The target was a cyclophilin TM1367-like domain-containing protein.

Target sequence: MNMLSVRINEQQVRLVLRNNQIARAIADIVPFKARVRRWGDTLMFDCPLPVIPQTNIGETELSPGDVAFWSDGSSIIMGFGPTPLSSGREIRLAHPSTVWADALDDLAAFADIRTGCEVEVDLETDLKHSPVKTASGQ

Starting antibody Fv, with each chain numbered sequentially: VH: EVQLLESGGGLVQPGGSLRLSCAASGLDDDYYLMTWVRQAPGKGLEWVSGIFISSGNIYYADSVKGRFTISRDNSKNTLYLQMNSLRAEDTAVYYCAKGDPFLLPLDYWGQGTLVTVSS VL: DIQMTQSPSSLSASVGDRVTITCRSSQGIGEVVAWYQQKPEKAPQSLIYAANKLQSGVPSRFSGSGSGTDFTLTISNLQPEDFATYYCQQTFYVRTTFGGGTKVEIK

In silico complex, binder last:
Amino acid sequence: MNMLSVRINEQQVRLVLRNNQIARAIADIVPFKARVRRWGDTLMFDCPLPVIPQTNIGETELSPGDVAFWSDGSSIIMGFGPTPLSSGREIRLAHPSTVWADALDDLAAFADIRTGCEVEVDLETDLKHSPVKTASGQ
Amino acid sequence: EVQLLESGGGLVQPGGSLRLSCAASGLDDDYYLMTWVRQAPGKGLEWVSGIFISSGNIYYADSVKGRFTISRDNSKNTLYLQMNSLRAEDTAVYYCAKGDPFLLPLDYWGQGTLVTVSS
Amino acid sequence: DIQMTQSPSSLSASVGDRVTITCRSSQGIGEVVAWYQQKPEKAPQSLIYAANKLQSGVPSRFSGSGSGTDFTLTISNLQPEDFATYYCQQTFYVRTTFGGGTKVEIK
Repeated sequence: MNMLSVRINEQQVRLVLRNNQIARAIADIVPFKARVRRWGDTLMFDCPLPVIPQTNIGETELSPGDVAFWSDGSSIIMGFGPTPLSSGREIRLAHPSTVWADALDDLAAFADIRTGCEVEVDLETDLKHSPVKTASGQ
Repeated sequence: EVQLLESGGGLVQPGGSLRLSCAASGLDDDYYLMTWVRQAPGKGLEWVSGIFISSGNIYYADSVKGRFTISRDNSKNTLYLQMNSLRAEDTAVYYCAKGDPFLLPLDYWGQGTLVTVSS
Repeated sequence: DIQMTQSPSSLSASVGDRVTITCRSSQGIGEVVAWYQQKPEKAPQSLIYAANKLQSGVPSRFSGSGSGTDFTLTISNLQPEDFATYYCQQTFYVRTTFGGGTKVEIK
């Protein structure tokens, strides 16, 4: 099972990789750091892959928990609400992007992150994060 | 305020080379798209090349791929276009332009520099 | 690459007229279209982004509309300073393309 962690300031979100070429390419370059750019309720940051895999037509609207890659911009996109292109509550993207991972944790943990914050993407190891049951209301 | 100034245009023979520069000022960060757009005399706008400054990712129009190289010097906030194997159809005014990183419209343009490829 | 077909290639109109310029993309591009004005001997200037949003400082007589493949720039109450060539541009991909241009002549 391949998981990554995304950490910004004191917030951390775990990602489960989908079975596709973009996910494998990103996993091959971790760990890396970048600076986030906020665009509505999305965060975008550089993930400059040395070779961008050929992909199918991507998505221009994300579902909650989708983590996408915008090939033209070589950028990872994480959305948790509307963008300046949205007409309602949908997560509308400007450019076709490939969903490559699913967030295990709520991406709204990043709701207060502003442009310029440093992001770190790294492997998520089982030795560091044993699951425990928690009470509701956490 | 963002300001862009192209230089390096001139007269060159077919098969020759020329390097254009675009000096940029007023930039707040490194998260933007820089592009070269050309306009042949009496013709429309044609995108030539682009670079995302933060990632260094580079894109070319098919008409120039393999002949032109876009590059930058971060210490000088300067964008370059190295043009090799020039042809008559490369004759144009060359603009550098800065694009919004999200929607990619070209919000800031230089005044252009003329390149003439003629025997 | 996406082709942007712009029409008409030129038009003549009087001050006060309402003119319409159209642009059609060869595939769906949502709302990710920009419009530019270019006066003779000058660089283009951004007018509209995201199909219908005015750039800062652009007069309200300019408006844009459209989604998918069909896009329109409208100039209401045409003014003498609106003599220029207008270009649409798809920015859906970084390999952007421009329409062929529309020259607006004021009579």

All structures and binding effects described here were predicted by computation, and none was measured.

## Variant 1

Heavy Y31H with light T91K was computed to be strongly unfavorable. Originally, heavy Tyr31 lay against target Arg37 and Met44, and the backbone of light Thr91 hydrogen-bonded to target His95. The variant could not be placed reliably on the target, so there were no new contacts to explain the result. The starting antibody remained the working design.

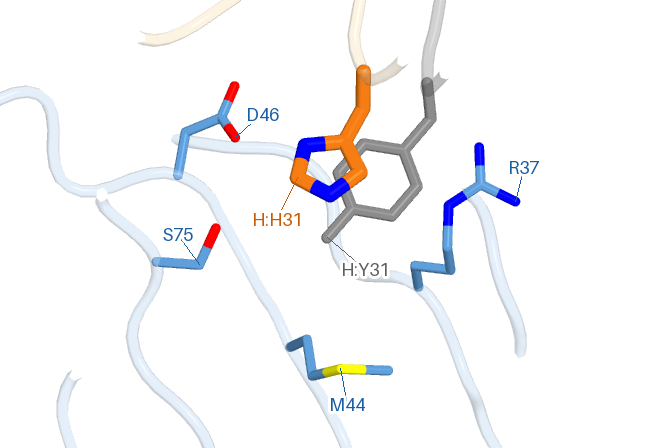
Heavy Y31H is shown with the old side chain in gray, the new one in orange, and target Arg37, Met44, Asp46 and Ser75 in blue. Each close-up shows one of several predicted models, with close polar atoms joined by dashes; the discussion ignores those that don't recur across predictions.

## Variant 2

Pairing heavy Y31T with light F92Y was computed to be unfavorable. The smaller heavy Thr31 lost target Met44 and only grazed Arg37, which also lost its salt bridge to heavy Asp29. Light Tyr92 kept the phenylalanine's contacts with target Thr60, His95 and Pro96. The visible losses pointed toward the heavy mutation, but either could have contributed.

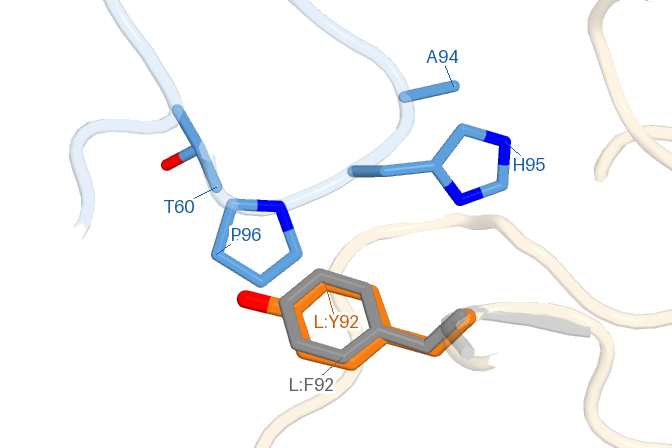
Light F92Y is shown beside target Thr60, Ala94, His95 and Pro96.

## Variant 3

On its own, heavy I58T was computed to be roughly neutral and was not kept. Neither side chain made lasting contact with the target, which probably explained the tolerance at this CDR-H2 position.

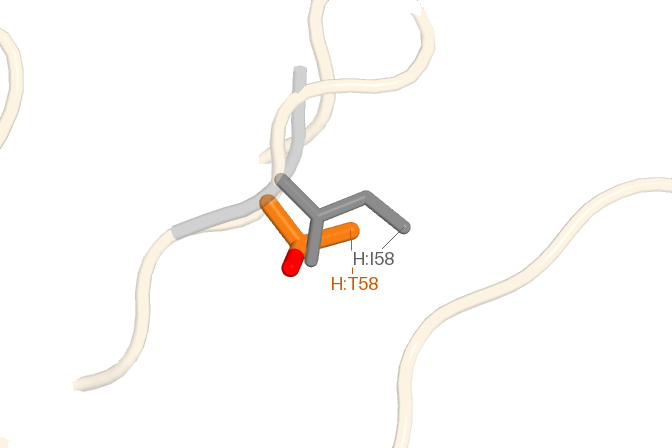
Heavy I58T is shown with no target residue near enough to draw.

## Variant 4

Together, heavy Y31R and S54T were computed to be unfavorable. Heavy Arg31 formed a salt bridge with target Asp46 and hydrogen bonds to Ser75 and the Gly73 backbone, but it gave up Met44 and brought its positive charge close to target Arg37. Heavy Thr54 preserved the serine's hydrogen bond to target Asp46. Repulsion and lost packing may have outweighed the added polar contacts.

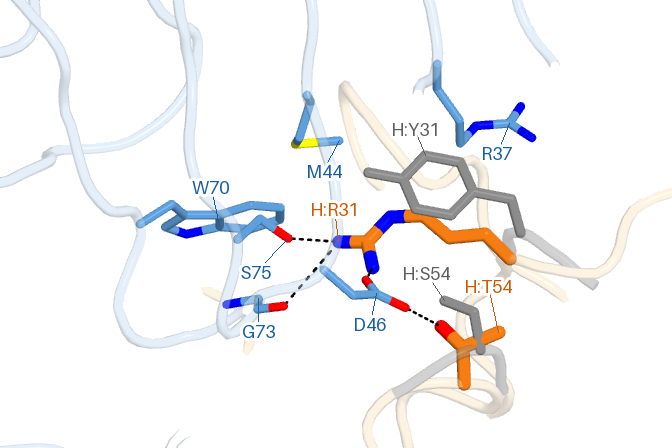
Heavy Y31R and S54T appear among target Arg37, Met44, Asp46, Gly73 and Ser75.

## Variant 5

The light mutations K53Q and Y93V were computed to be unfavorable, leaving the working design unchanged. Light Lys53 had only brushed target Pro84, and glutamine made no stable contact. Light Val93 still rested on target Pro96, as tyrosine had. These small differences did not clearly explain the result.

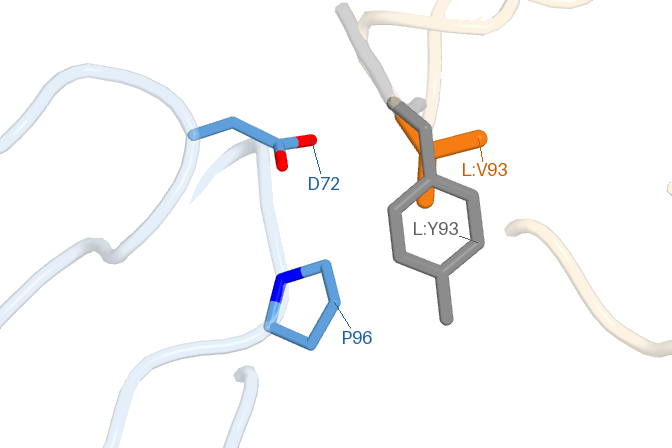
Light Y93V is shown near target Asp72 and Pro96.

## Variant 6

Heavy Y31F was computed to be favorable and entered the working design. Tyrosine at this CDR-H1 position had packed against target Arg37 and Met44, whereas phenylalanine met Arg35, Arg37 and Thr115. Neighboring heavy Asp30 gained a salt bridge to target Arg35. Removing the hydroxyl may have let the ring settle differently against the arginines, whose long side chains and flat ends make good partners for aromatic rings.

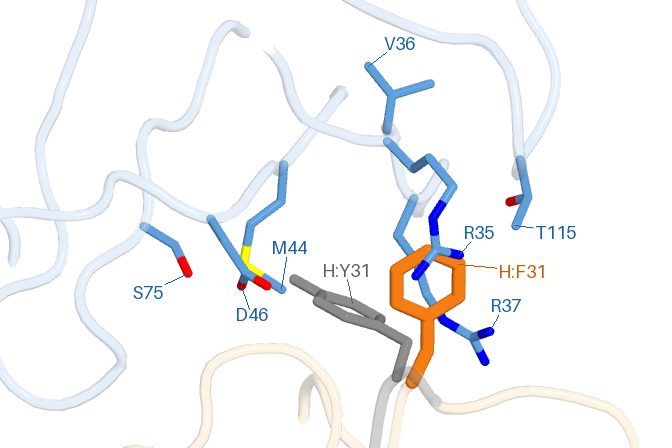
Heavy Y31F appears with target Arg35, Arg37, Met44 and Thr115.

## Variant 7

Combining heavy N57R with light Y93R was computed to be favorable, and both were carried forward. Heavy Asn57 had scarcely reached target Gly73 and Ser74. Arginine extended to target Ile52 and hydrogen-bonded to Ser74 and the Leu49 backbone. Light Arg93 kept the tyrosine's contact with target Pro96 and turned its packing against Asp72 into a salt bridge. Longer reach and complementary charge were both plausible causes, but their effects were not separated.

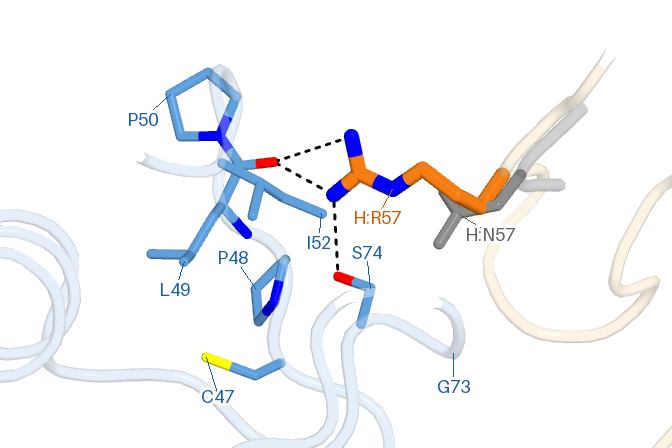
Heavy N57R is shown alongside target Leu49, Ile52, Gly73 and Ser74.

## Variant 8

A variant carrying heavy D30P and L104I was computed to be unfavorable. Proline removed the salt bridge to target Arg35. In CDR-H3, heavy Leu104 had touched target Trp70 and His95, but isoleucine, which branches closer to the backbone, retained only His95. Gains elsewhere, including a salt bridge from heavy Asp100 to target Arg37, apparently did not compensate.

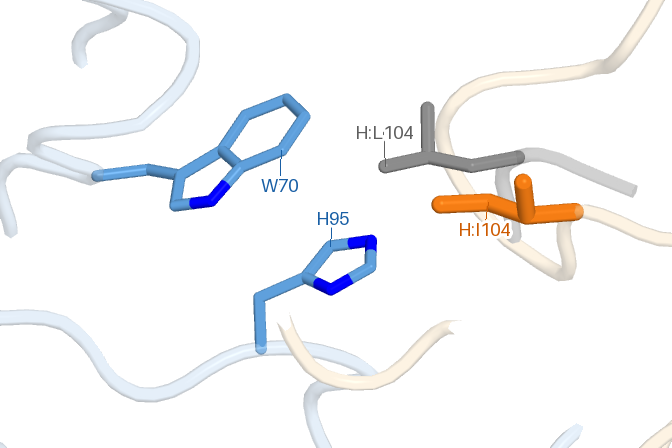
Heavy L104I appears next to target Trp70 and His95.

## Variant 9

The single mutation heavy F31D was computed to be strongly unfavorable. Aspartate kept the phenylalanine's contact with target Arg37 and even added a salt bridge to it. However, heavy Phe52 lost target Trp70 and Gly73, and heavy Ser54 lost its hydrogen bond to target Asp46. Replacing the ring seemed to unsettle the neighboring loop, at a cost greater than the charge pair could repay.

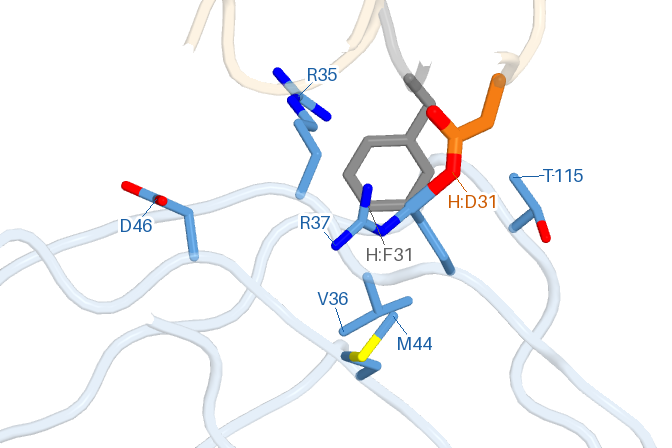
Heavy F31D is shown with target Arg35, Arg37, Met44 and Asp46.

## Variant 10

Heavy Y59A was computed to be about neutral and was not adopted. Tyrosine had packed against target Asp72 and hydrogen-bonded to its backbone, while alanine did neither. Heavy Arg57 also traded its hydrogen bonds with target Leu49 and Ser74 for one to the Ser71 backbone. The tyrosine's contacts may have been worth little, or the rearrangement may have offset their loss.

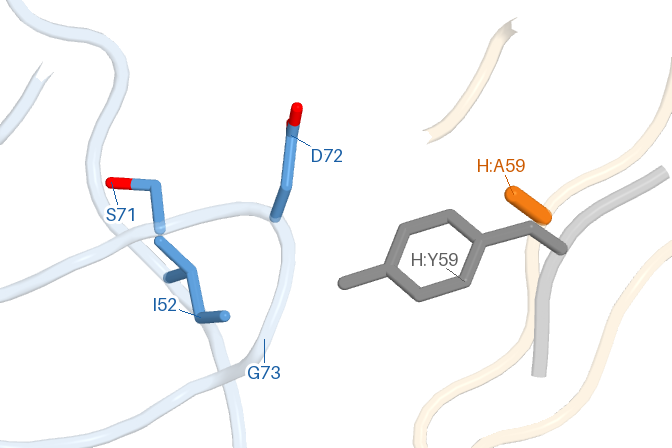
Heavy Y59A appears near target Ile52, Ser71, Asp72 and Gly73.

## Variant 11

Introduced together, heavy F31W and P101F were computed to be favorable, and both joined the working design. Heavy Phe31 had by then been packing only against target Arg37, and tryptophan added Arg35 and Thr115. Heavy Pro101 had merely skimmed target Arg37 and Trp70, whereas phenylalanine pressed against both and against Met44. Heavy Ser54 also gained a hydrogen bond to target Arg37. The larger rings probably covered this surface more fully, although neither could be credited alone.

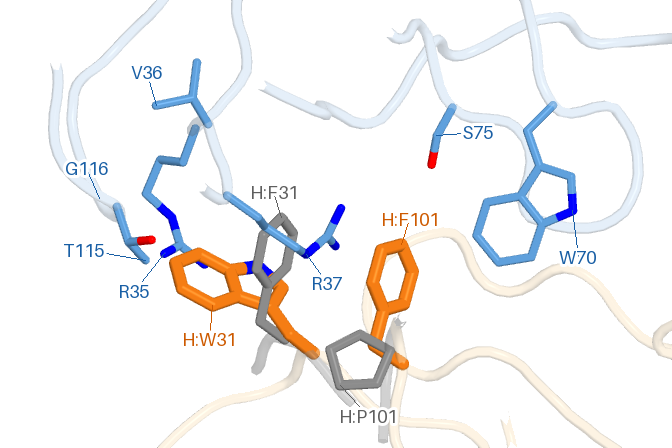
Heavy F31W and P101F are shown with target Arg35, Arg37, Trp70 and Thr115.

## Variant 12

Heavy F52Y plus light F92Y, each adding a hydroxyl, was computed to be unfavorable. Heavy Tyr52 kept target Trp70 and Gly73 but lost Asp72. Light Tyr92 stopped packing against target Ala94 and His95, though its backbone hydrogen bond survived. CDR-H3 also lost some packing against target Met44 and Trp70. One or both sites may have lacked room or a partner for a hydroxyl.

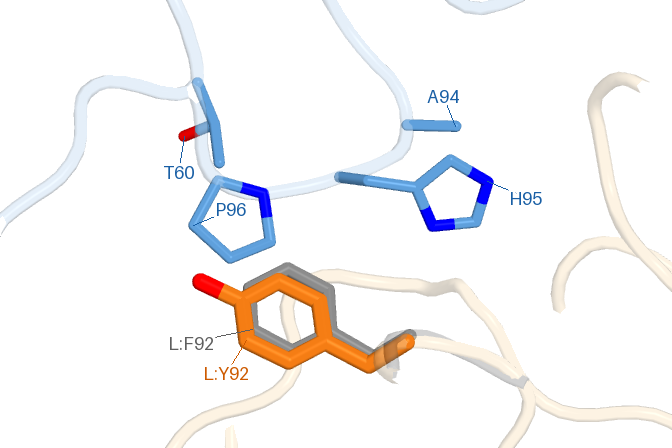
Light F92Y appears with target Thr60, Ala94, His95 and Pro96.

## Variant 13

Light T91S was computed to be essentially neutral, so threonine stayed. Both residues hydrogen-bonded to target His95 through their own backbone, an interaction that presumably did not need threonine's methyl group.

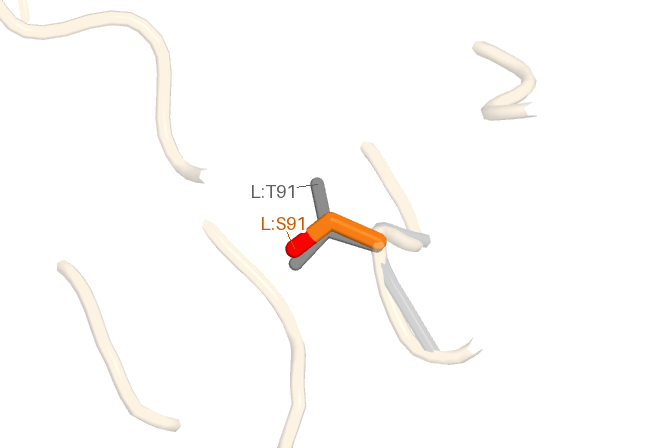
Light T91S is shown with no target residue close enough to be drawn.

## Variant 14

The mutation light F92L was computed to be unfavorable. Leucine retained the backbone hydrogen bond to target His95 and the contact with Pro96, but lost the ring's packing against Thr60, Ala94 and His95. Light Arg93 also slipped off target Pro96. Hydrophobicity alone seemed insufficient here, with the broad, flat ring fitting better.

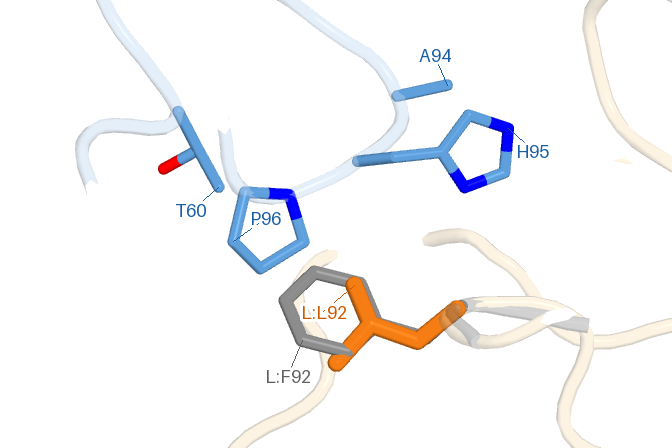
Light F92L is shown against target Thr60, Ala94, His95 and Pro96.

## The final design

Variant 11 was the best overall, carrying heavy Y31W, N57R and P101F and light Y93R. It was computed to be far more favorable than the start, and its interface was predicted with confidence.

Final sequence: VH: EVQLLESGGGLVQPGGSLRLSCAASGLDDDWYLMTWVRQAPGKGLEWVSGIFISSGRIYYADSVKGRFTISRDNSKNTLYLQMNSLRAEDTAVYYCAKGDFFLLPLDYWGQGTLVTVSS VL: DIQMTQSPSSLSASVGDRVTITCRSSQGIGEVVAWYQQKPEKAPQSLIYAANKLQSGVPSRFSGSGSGTDFTLTISNLQPEDFATYYCQQTFRVRTTFGGGTKVEIK

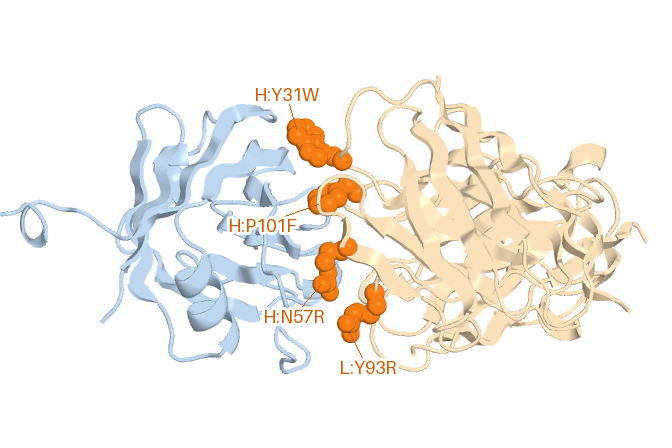
The whole final complex is shown with the target in pale blue, the binder in pale orange and the side chains changed from the start as orange spheres.

## What the predictions favored

Around target Arg35, Arg37, Met44 and Trp70, the predictions favored aromatic packing: phenylalanine over tyrosine at heavy 31 and, better still, tryptophan there together with heavy Phe101. Heavy Phe52, Phe102, Leu103 and Leu104 extended the nonpolar contact across target Trp70 and Trp39, though heavy 102 and 103 were never varied. Light Phe92 covered the target loop from Ala94 to Pro96.

The favored design also paired heavy Asp30 with target Arg35 and light Arg93 with target Asp72, while heavy Arg57 reached target Ile52 and heavy Ser54 hydrogen-bonded to target Arg37 and Asp46. Heavy I58T, heavy Y59A and light T91S were each tolerated.

The clearest things to avoid were aspartate at heavy 31 and leucine at light 92. Paired mutations also cast doubt on histidine, threonine or arginine at heavy 31, proline at heavy 30, isoleucine at heavy 104, lysine at light 91, and tyrosine at heavy 52 or light 92. Overall, the predictions favored keeping the rings around target Arg37 over trading one for a salt bridge.